Designing a nanobody against the transporter PnuC

The target is the nicotinamide mononucleotide transporter PnuC from an unclassified Eubacteriales bacterium, possibly just one domain of it. The site is largely helical and mixes aromatic, aliphatic and charged side chains.

Target sequence: MDKIYIDIISWAGTILSILGQVLINRKQVSAYYYWIIGCVLWGIIGIATKNYALLTMYVIYLGLDVEGLYHWKKLAKKIKRRKIKHAKDDNR

The binder is a 120-residue nanobody with three binding loops, CDR1 to CDR3.

Starting sequence: QVQLQESGGGLVQPGGSLRLSCTASESSPGIQLMGWYRQISGKERELVARIILRNGLTDYSDSVKGRFTITRDNTKNTVYLQMNSLKRGDTAVYYCNAQLPRHPGYQEIWGQGTQVTVSS

The predicted pose of the binder on its target:
Amino acid sequence: MDKIYIDIISWAGTILSILGQVLINRKQVSAYYYWIIGCVLWGIIGIATKNYALLTMYVIYLGLDVEGLYHWKKLAKKIKRRKIKHAKDDNR
Amino acid sequence: QVQLQESGGGLVQPGGSLRLSCTASESSPGIQLMGWYRQISGKERELVARIILRNGLTDYSDSVKGRFTITRDNTKNTVYLQMNSLKRGDTAVYYCNAQLPRHPGYQEIWGQGTQVTVSS
């Protein structure tokens, strides 16, 4: 893979990481989508440069960010469900 | 790096009130969820109340609904638990909990616990 494509992908990964952090500073869990895409891009760099330590790190990071996204979605759903249940109990 | 400082516990008469506070040790705009859990002696740790810091949405256990109120002060990185109409069954160690998204994953942080004793 040509050096120019490596540079483009690396900058895209960097920008996605920064955007994810900006979203977390605004308390938005949509940051995980940006981090997940960034992990895929850095994994591609690991393959292209034959840097298998880098690839391994970003495979693990990808899994952890998917778990993080799932955790926050499950939590939000659970809290909404309990709030609906309590509203029904109060209206009886 | 983020640590939780709890205060406000103590001894109170049945029917009395206490206010617990929990402050994050550093300003972290990423903290999404803060709350209180308690451990009654001989029982497992249970949820008391929690609040989503982004929108103020609260969640209470059935045992404390209507008696306890959780509030936030995002400018001080602090949550408060107002405990009214305390009963002997509320005697426990109360733990502050915080959760924040991270890259990668997420982080959960616990306080050291504060004793609340309801006794005449």
């Amino acid at each position: 893979m040509d050096k120019i494509y490596i540079d483009i992908i690396s900058w895209a990964g960097t920008i996605l990481s920064i955007l994810g952090q900006v979203l977390i500073n605004r308390k938005q869990v949509s940051a995980y989508y940006y981090w997940i895409i960034g992990c895929v891009l850095w994994g591609i760099i690991g393959i292209a440069t034959k840097n298998y330590a880098l690839l391994t790190m970003y495979v693990i990071y990808l899994g952890l960010d998917v778990e993080g996204l799932y955790h926050w979605k499950k939590l939000a759903k659970k809290i909404k469900r309990r709030k609906i249940k309590h509203a029904k109990d109060d209206n009886r | 790096q983020v640590q939780l400082q709890e205060s406000g516990g103590g001894l109170v008469q049945p029917g009395g009130s206490l206010r617990l506070s929990c402050t994050a040790s550093e300003s972290s705009p990423g903290i999404q969820l803060m709350g209180w859990y308690r451990q009654i002696s001989g029982k497992e740790r249970e949820l008391v109340a929690r609040i989503i810091l982004r929108n103020g949405l609260t969640d209470y256990s059935d045992s404390v609904k209507g008696r306890f109120t959780i509030t936030r002060d995002n400018t001080k990185n602090t949550v408060y638990l107002q405990m009214n109409s305390l009963k002997r069954g509320d005697t426990a160690v109360y733990y502050c909990n915080a959760q924040l998204p991270r890259h990668p994953g997420y982080q959960e942080i616990w306080g050291q616990g504060t004793q609340v004793t309801v006794s005449s």

Numbering runs sequentially along each chain, with no antibody scheme. All structures here are computed, so every effect on binding is a prediction rather than a measurement. Each candidate adds substitutions to the template, the best design so far, and is compared with it.

What does Asp59Ile/Pro101Trp/Gly105Arg do to the starting design? Predicted affinity falls sharply, and no reliable complex emerges. In the template, CDR2's Asp59 forms a salt bridge with target Arg82, which isoleucine cannot make. In CDR3, Pro101 rests against target Ile24, Tyr32 and Trp72, and the Gly105 backbone hydrogen-bonds to target Tyr32 and Asp65. Bulky replacements may crowd that loop, but no single substitution can be blamed.

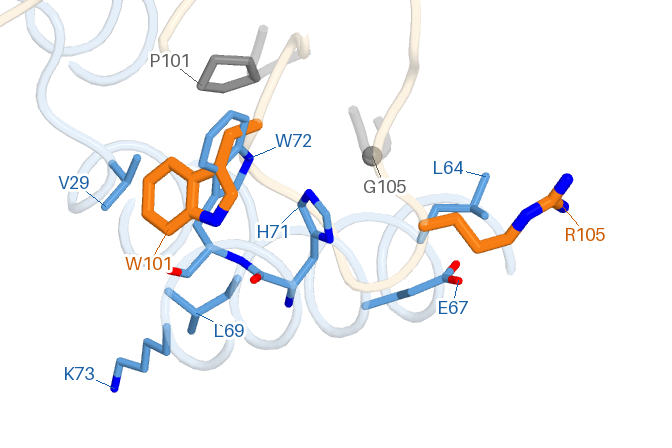
Pro101Trp and Gly105Arg, overlaid on the template's pose near target Glu67, His71 and Trp72, with old side chains gray, new ones orange and target residues blue. These views use one predicted model apiece and draw its polar contacts as dashes; a bond that most other predictions lack is treated as absent in the text.

How does Ile31Ala/Leu57Phe fare? Predicted affinity falls. CDR1's position 31 keeps its backbone hydrogen bond to target Lys27, but nearby Pro29 loses its contacts with target Asn25 and Lys27. In CDR2, Phe57 only grazes target Ile79 and Lys83, where leucine fitted against both. A rigid ring may suit this surface less well than an aliphatic chain, or CDR1 may have loosened.

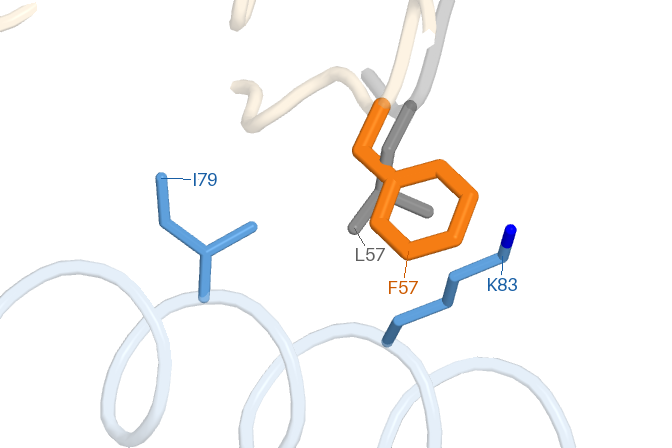
Leu57Phe beside target Ile79 and Lys83.

What comes of Leu57Ile/Leu100Met? Predicted affinity rises, and this candidate becomes the template. Ile57 gives up target Ile79 but stays against Lys83, to which the backbone of binder Thr58 now hydrogen-bonds. Binder Arg50 also no longer sits near the like-charged target Lys78. In CDR3, Met100 only brushes target Trp72, as leucine did. A better-seated CDR2 is a plausible explanation, though neither substitution is tested alone.

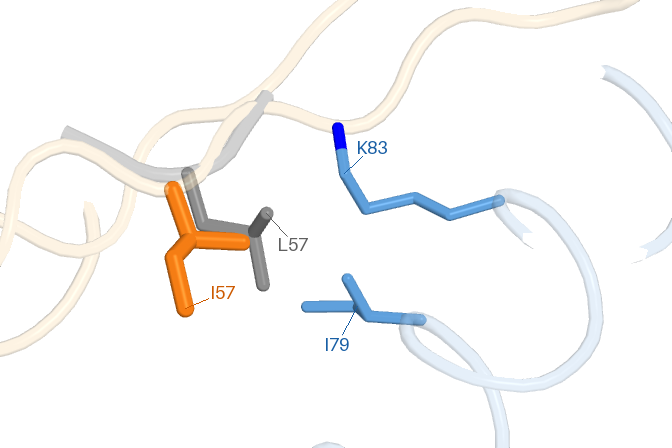
Leu57Ile beside target Ile79 and Lys83.

Where does Leu33Arg/Pro104Phe lead? Predicted affinity drops steeply, with no dependable pose. CDR1's Leu33 had lain against target Trp72 and Leu75, a greasy patch that is probably a poor home for a charge. CDR3's Pro104 had met target Tyr61 and Leu64, and phenylalanine both adds bulk and removes proline's restraint on the backbone. Either change could be responsible.

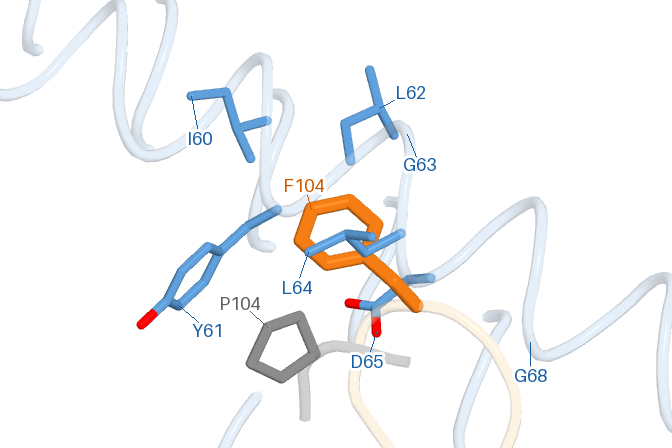
Pro104Phe, overlaid on the template's pose near target Tyr61, Leu64 and Asp65.

What is the effect of Ser28Asp/His103Ile? The fall in predicted affinity is large, and the binder cannot be placed with confidence. CDR1's Ser28 had only slight contact with target Lys27. CDR3's His103 did more, leaning on target Trp35 while hydrogen-bonding to Asp65. An isoleucine side chain cannot form that bond, making it the likelier cause.

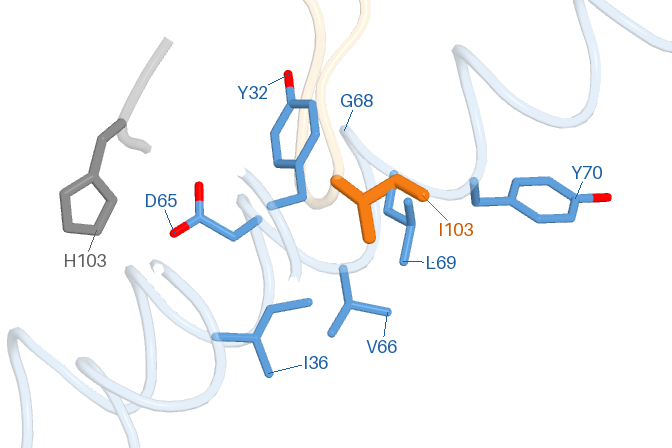
His103Ile, overlaid on the template's pose near target Tyr32, Ile36 and Asp65.

And Arg54Tyr/Asp59Arg, both in CDR2? Predicted affinity falls a long way, again without a trustworthy pose. Binder Arg54 had rested on target Lys27, while Asp59 lay against target Ile79 and paired with Arg82. Arginine at 59 would turn that attraction into repulsion. Both candidates that remove this aspartate fare badly, which suggests the salt bridge matters, although each carries other changes.

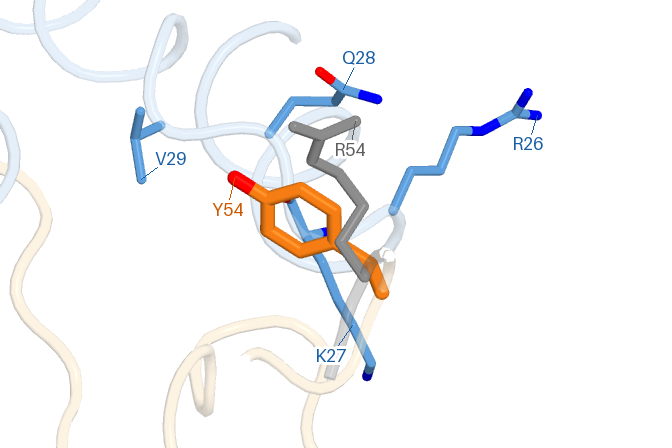
Arg54Tyr, overlaid on the template's pose near target Arg26, Lys27 and Gln28.

What happens with Gly30Ser/Gln99Glu/Pro101Ala? Predicted affinity rises, so all three substitutions pass into the template. CDR1's Ser30 just skims target Ile24. In CDR3, Glu99 keeps glutamine's hydrogen bond to target His71 and its contact with Trp72, while Ala101 leaves target Ile24 but retains Tyr32 and Trp72.

The new contacts appear elsewhere. The backbones of binder Ser28 and Arg102 hydrogen-bond to target Lys27 and Tyr32 respectively, and binder Tyr106 reaches target Glu67. The loops may be settling more closely, but the credit belongs to the set.

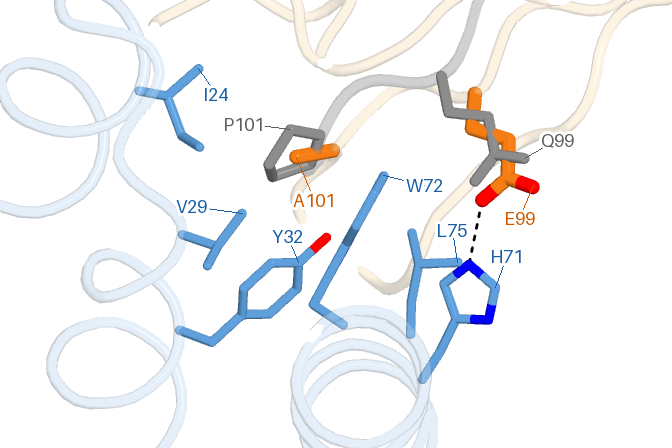
Pro101Ala and Gln99Glu among target Ile24, Tyr32, His71 and Trp72.

How does the design respond to Arg50Leu/Tyr106Gln? Predicted affinity falls sharply, and no convincing complex forms. Replacing CDR2's Arg50 removes a positive charge near target Arg82, which in principle should ease repulsion. However, CDR3's Tyr106 had spread across target Glu67, His71 and Trp72. Losing that broad ring may outweigh any relief, or Arg50 may have a structural role of its own.

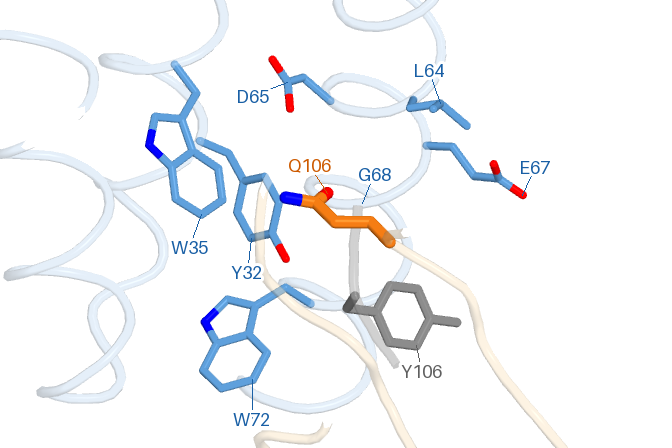
Tyr106Gln near target Glu67, Gly68 and Trp72.

What about Pro29Phe/His103Arg? Here predicted affinity falls. Binder Arg103 stays on target Trp35, forms a salt bridge with Asp65 and adds a hydrogen bond to Ser17. Meanwhile, CDR1's Phe29 keeps target Asn25 but loses the backbone bond to Lys27, and binder Tyr106 leaves target Glu67. A new salt bridge evidently does not guarantee a better interface overall.

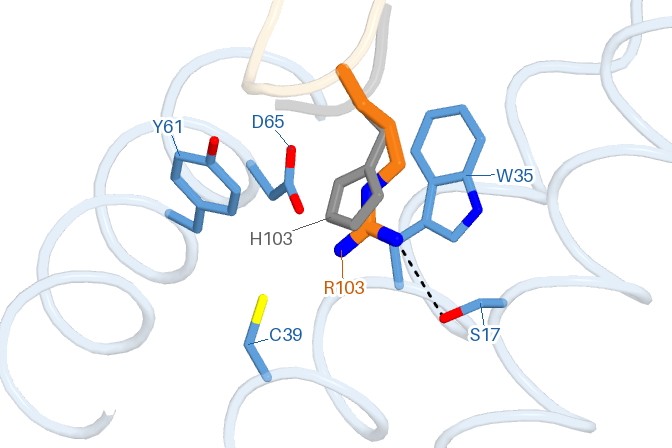
His103Arg among target Ser17, Trp35 and Asp65.

What does Pro29Phe/Gln32Phe/Ile52Leu change? Predicted affinity holds about level, and the template stays. In CDR1, Phe29 keeps proline's contacts and adds target Ile24, while Phe32 adds target Ile24 and Gln28 to glutamine's partners, Lys27, Val29 and Trp72. CDR2's Leu52 meets target Ile79 as isoleucine did. Binder Tyr106 loses target Trp72, perhaps offsetting the extra packing. Phe29 is tolerated in this setting, which points suspicion at Arg103 in the previous candidate.

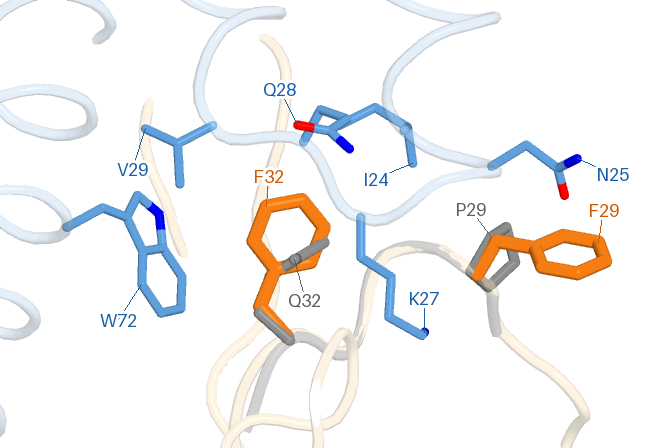
Gln32Phe and Pro29Phe near target Ile24, Asn25, Lys27 and Trp72.

How does Arg102Gly/His103Arg turn out? It lowers predicted affinity. Binder Gly102 preserves the backbone hydrogen bond to target Tyr32, and Arg103 again contacts target Trp35 and pairs with Asp65. Further along CDR3, Pro104 lifts off target Tyr61 and Leu64, and Gly105 loses its bond to Tyr32. The longer arginine, the flexible glycine or both may be reshaping the loop.

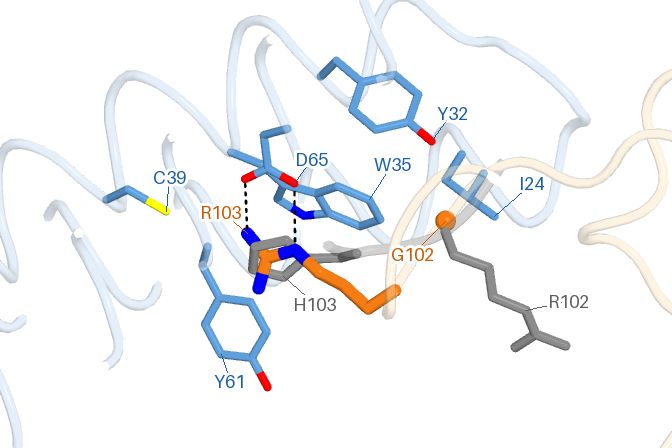
His103Arg and Arg102Gly near target Tyr32, Trp35 and Asp65.

What follows from Ala101Gly/Pro104Leu? Predicted affinity plunges, leaving no reliable pose. Glycine removes the methyl group that binder Ala101 set against target Tyr32 and Trp72, and leucine replaces the proline ring that met target Tyr61 and Leu64. Both changes give CDR3 more freedom, so the loop may no longer hold its shape.

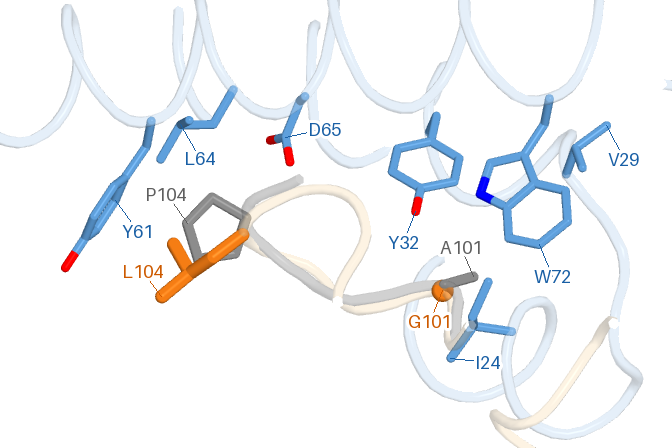
Pro104Leu and Ala101Gly near target Tyr32, Tyr61, Leu64 and Trp72.

What does the pair His103Arg/Tyr106Pro do? A large fall in predicted affinity results. Binder Arg103 keeps target Trp35 and makes the Asp65 salt bridge, while Pro106 retains target His71 and Trp72 and trades Glu67 for Gly68. Between them, binder Pro104 loses target Tyr61, and Gly105 loses its backbone bonds to Tyr32 and Asp65. Proline lacks a backbone NH and restricts the chain, so it may distort this turn.

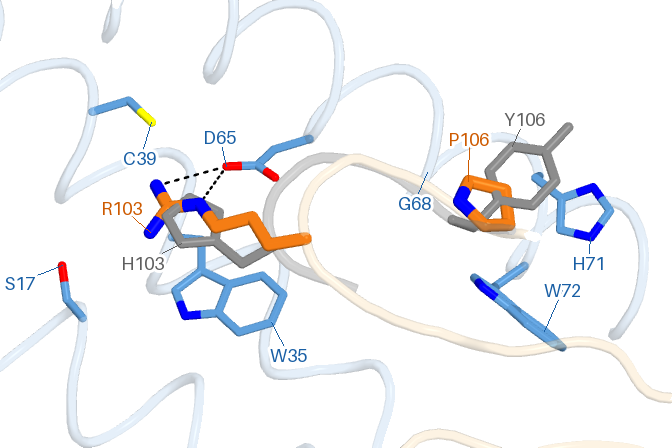
His103Arg and Tyr106Pro among target Trp35, Asp65, His71 and Trp72.

How does CDR3 respond to Ala101Met/Arg102Ile/His103Trp? Predicted affinity falls steeply. Binder Met101 extends beyond target Tyr32 and Trp72 to Ile24, Lys27 and Val29. Trp103 keeps histidine's contacts and adds target Tyr58 and Tyr61. But Ile102 loses the backbone bond to target Tyr32, and in CDR1, Ser28 loses its bond to target Lys27 and Gln32 leaves Val29. The added bulk may displace neighboring parts of the binder even as it touches more of the target.

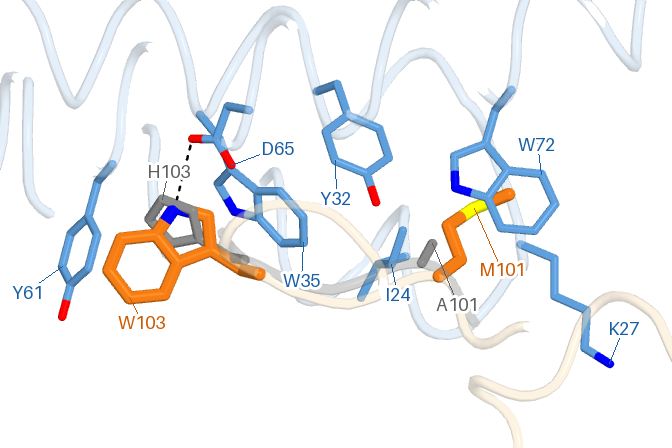
Ala101Met and His103Trp among target Ile24, Tyr32, Trp35, Tyr61 and Trp72.

What is the result of Arg54Pro/His103Arg? Predicted affinity is much lower. Binder Pro54 still rests on target Lys27, and Gln32 gains a hydrogen bond to that residue's backbone. Arg103 contacts target Trp35 and Asp65, but binder Arg102 loses its bond to target Tyr32 and Tyr106 leaves Glu67. These shifts do not readily explain so large a drop.

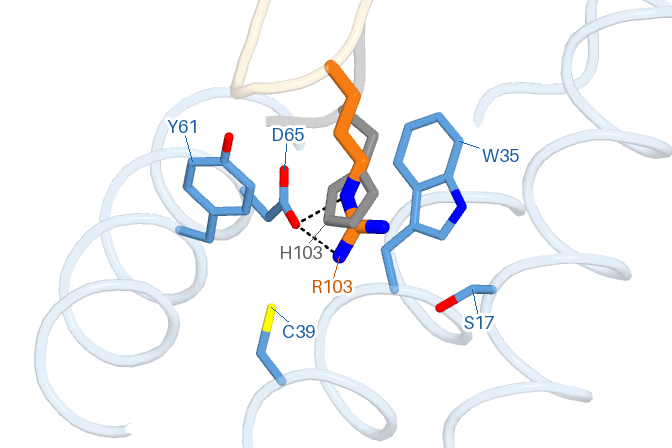
His103Arg near target Trp35, Tyr61 and Asp65.

Where does Pro29Phe/Ser30Gly/His103Arg leave the design? Predicted affinity falls sharply. Binder Phe29 keeps target Asn25 without the backbone bond to Lys27, Gly30 skims Ile24 as serine did, and Arg54 gains target Gln28. Arg103 touches target Trp35 and bonds to Ser17 but no longer engages Asp65. Only Ser30Gly separates this candidate from Pro29Phe/His103Arg, which falls less, so serine seems useful in this background, perhaps by steadying CDR1.

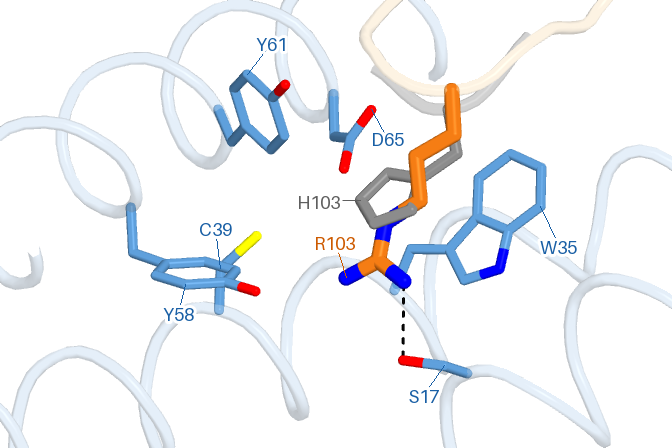
His103Arg near target Ser17, Trp35, Tyr58 and Asp65.

The best design overall carries Gly30Ser/Leu57Ile/Gln99Glu/Leu100Met/Pro101Ala. Its predicted affinity is far above that of the starting design, although its modeled interface is only moderately certain.

Final sequence: QVQLQESGGGLVQPGGSLRLSCTASESSPSIQLMGWYRQISGKERELVARIILRNGITDYSDSVKGRFTITRDNTKNTVYLQMNSLKRGDTAVYYCNAEMARHPGYQEIWGQGTQVTVSS

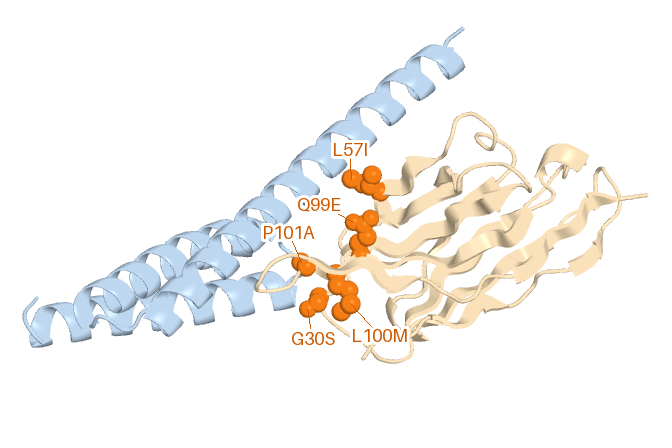
The final complex, with the target pale blue, the binder pale orange and side chains that differ from the start as orange spheres.

What does this target want from a binder? The predictions favor a compact CDR3 with its backbone bonded to target Tyr32 and Asp65. That means a hydrogen-bonding glutamate at binder position 99 beside target His71, a small alanine at 101 against Tyr32 and Trp72, and histidine at 103 between Trp35 and Asp65. It also means proline at 104 on target Tyr61 and Leu64, glycine at 105, and an aromatic ring at 106 across Glu67, His71 and Trp72.

In CDR1, they favor backbone bonds to target Lys27, serine at 30 and a hydrophobic residue at 33 against Leu75. In CDR2, they favor an aliphatic residue at 57 against target Lys83 and an acid at 59 opposite Arg82. Framework Asp62 and Lys65 add salt bridges to target Lys85 and Asp90, though neither is varied.

The predictions argue against bulk at binder positions 101 and 105, against replacing Asp59, Pro104 or Tyr106, and against arginine at 103, which accompanies a fall in predicted affinity whenever it appears. Since substitutions come in groups, these preferences are inferences. Broadly, the models favor modest changes that preserve the loops' backbone hydrogen bonds over larger side chains that simply add contact.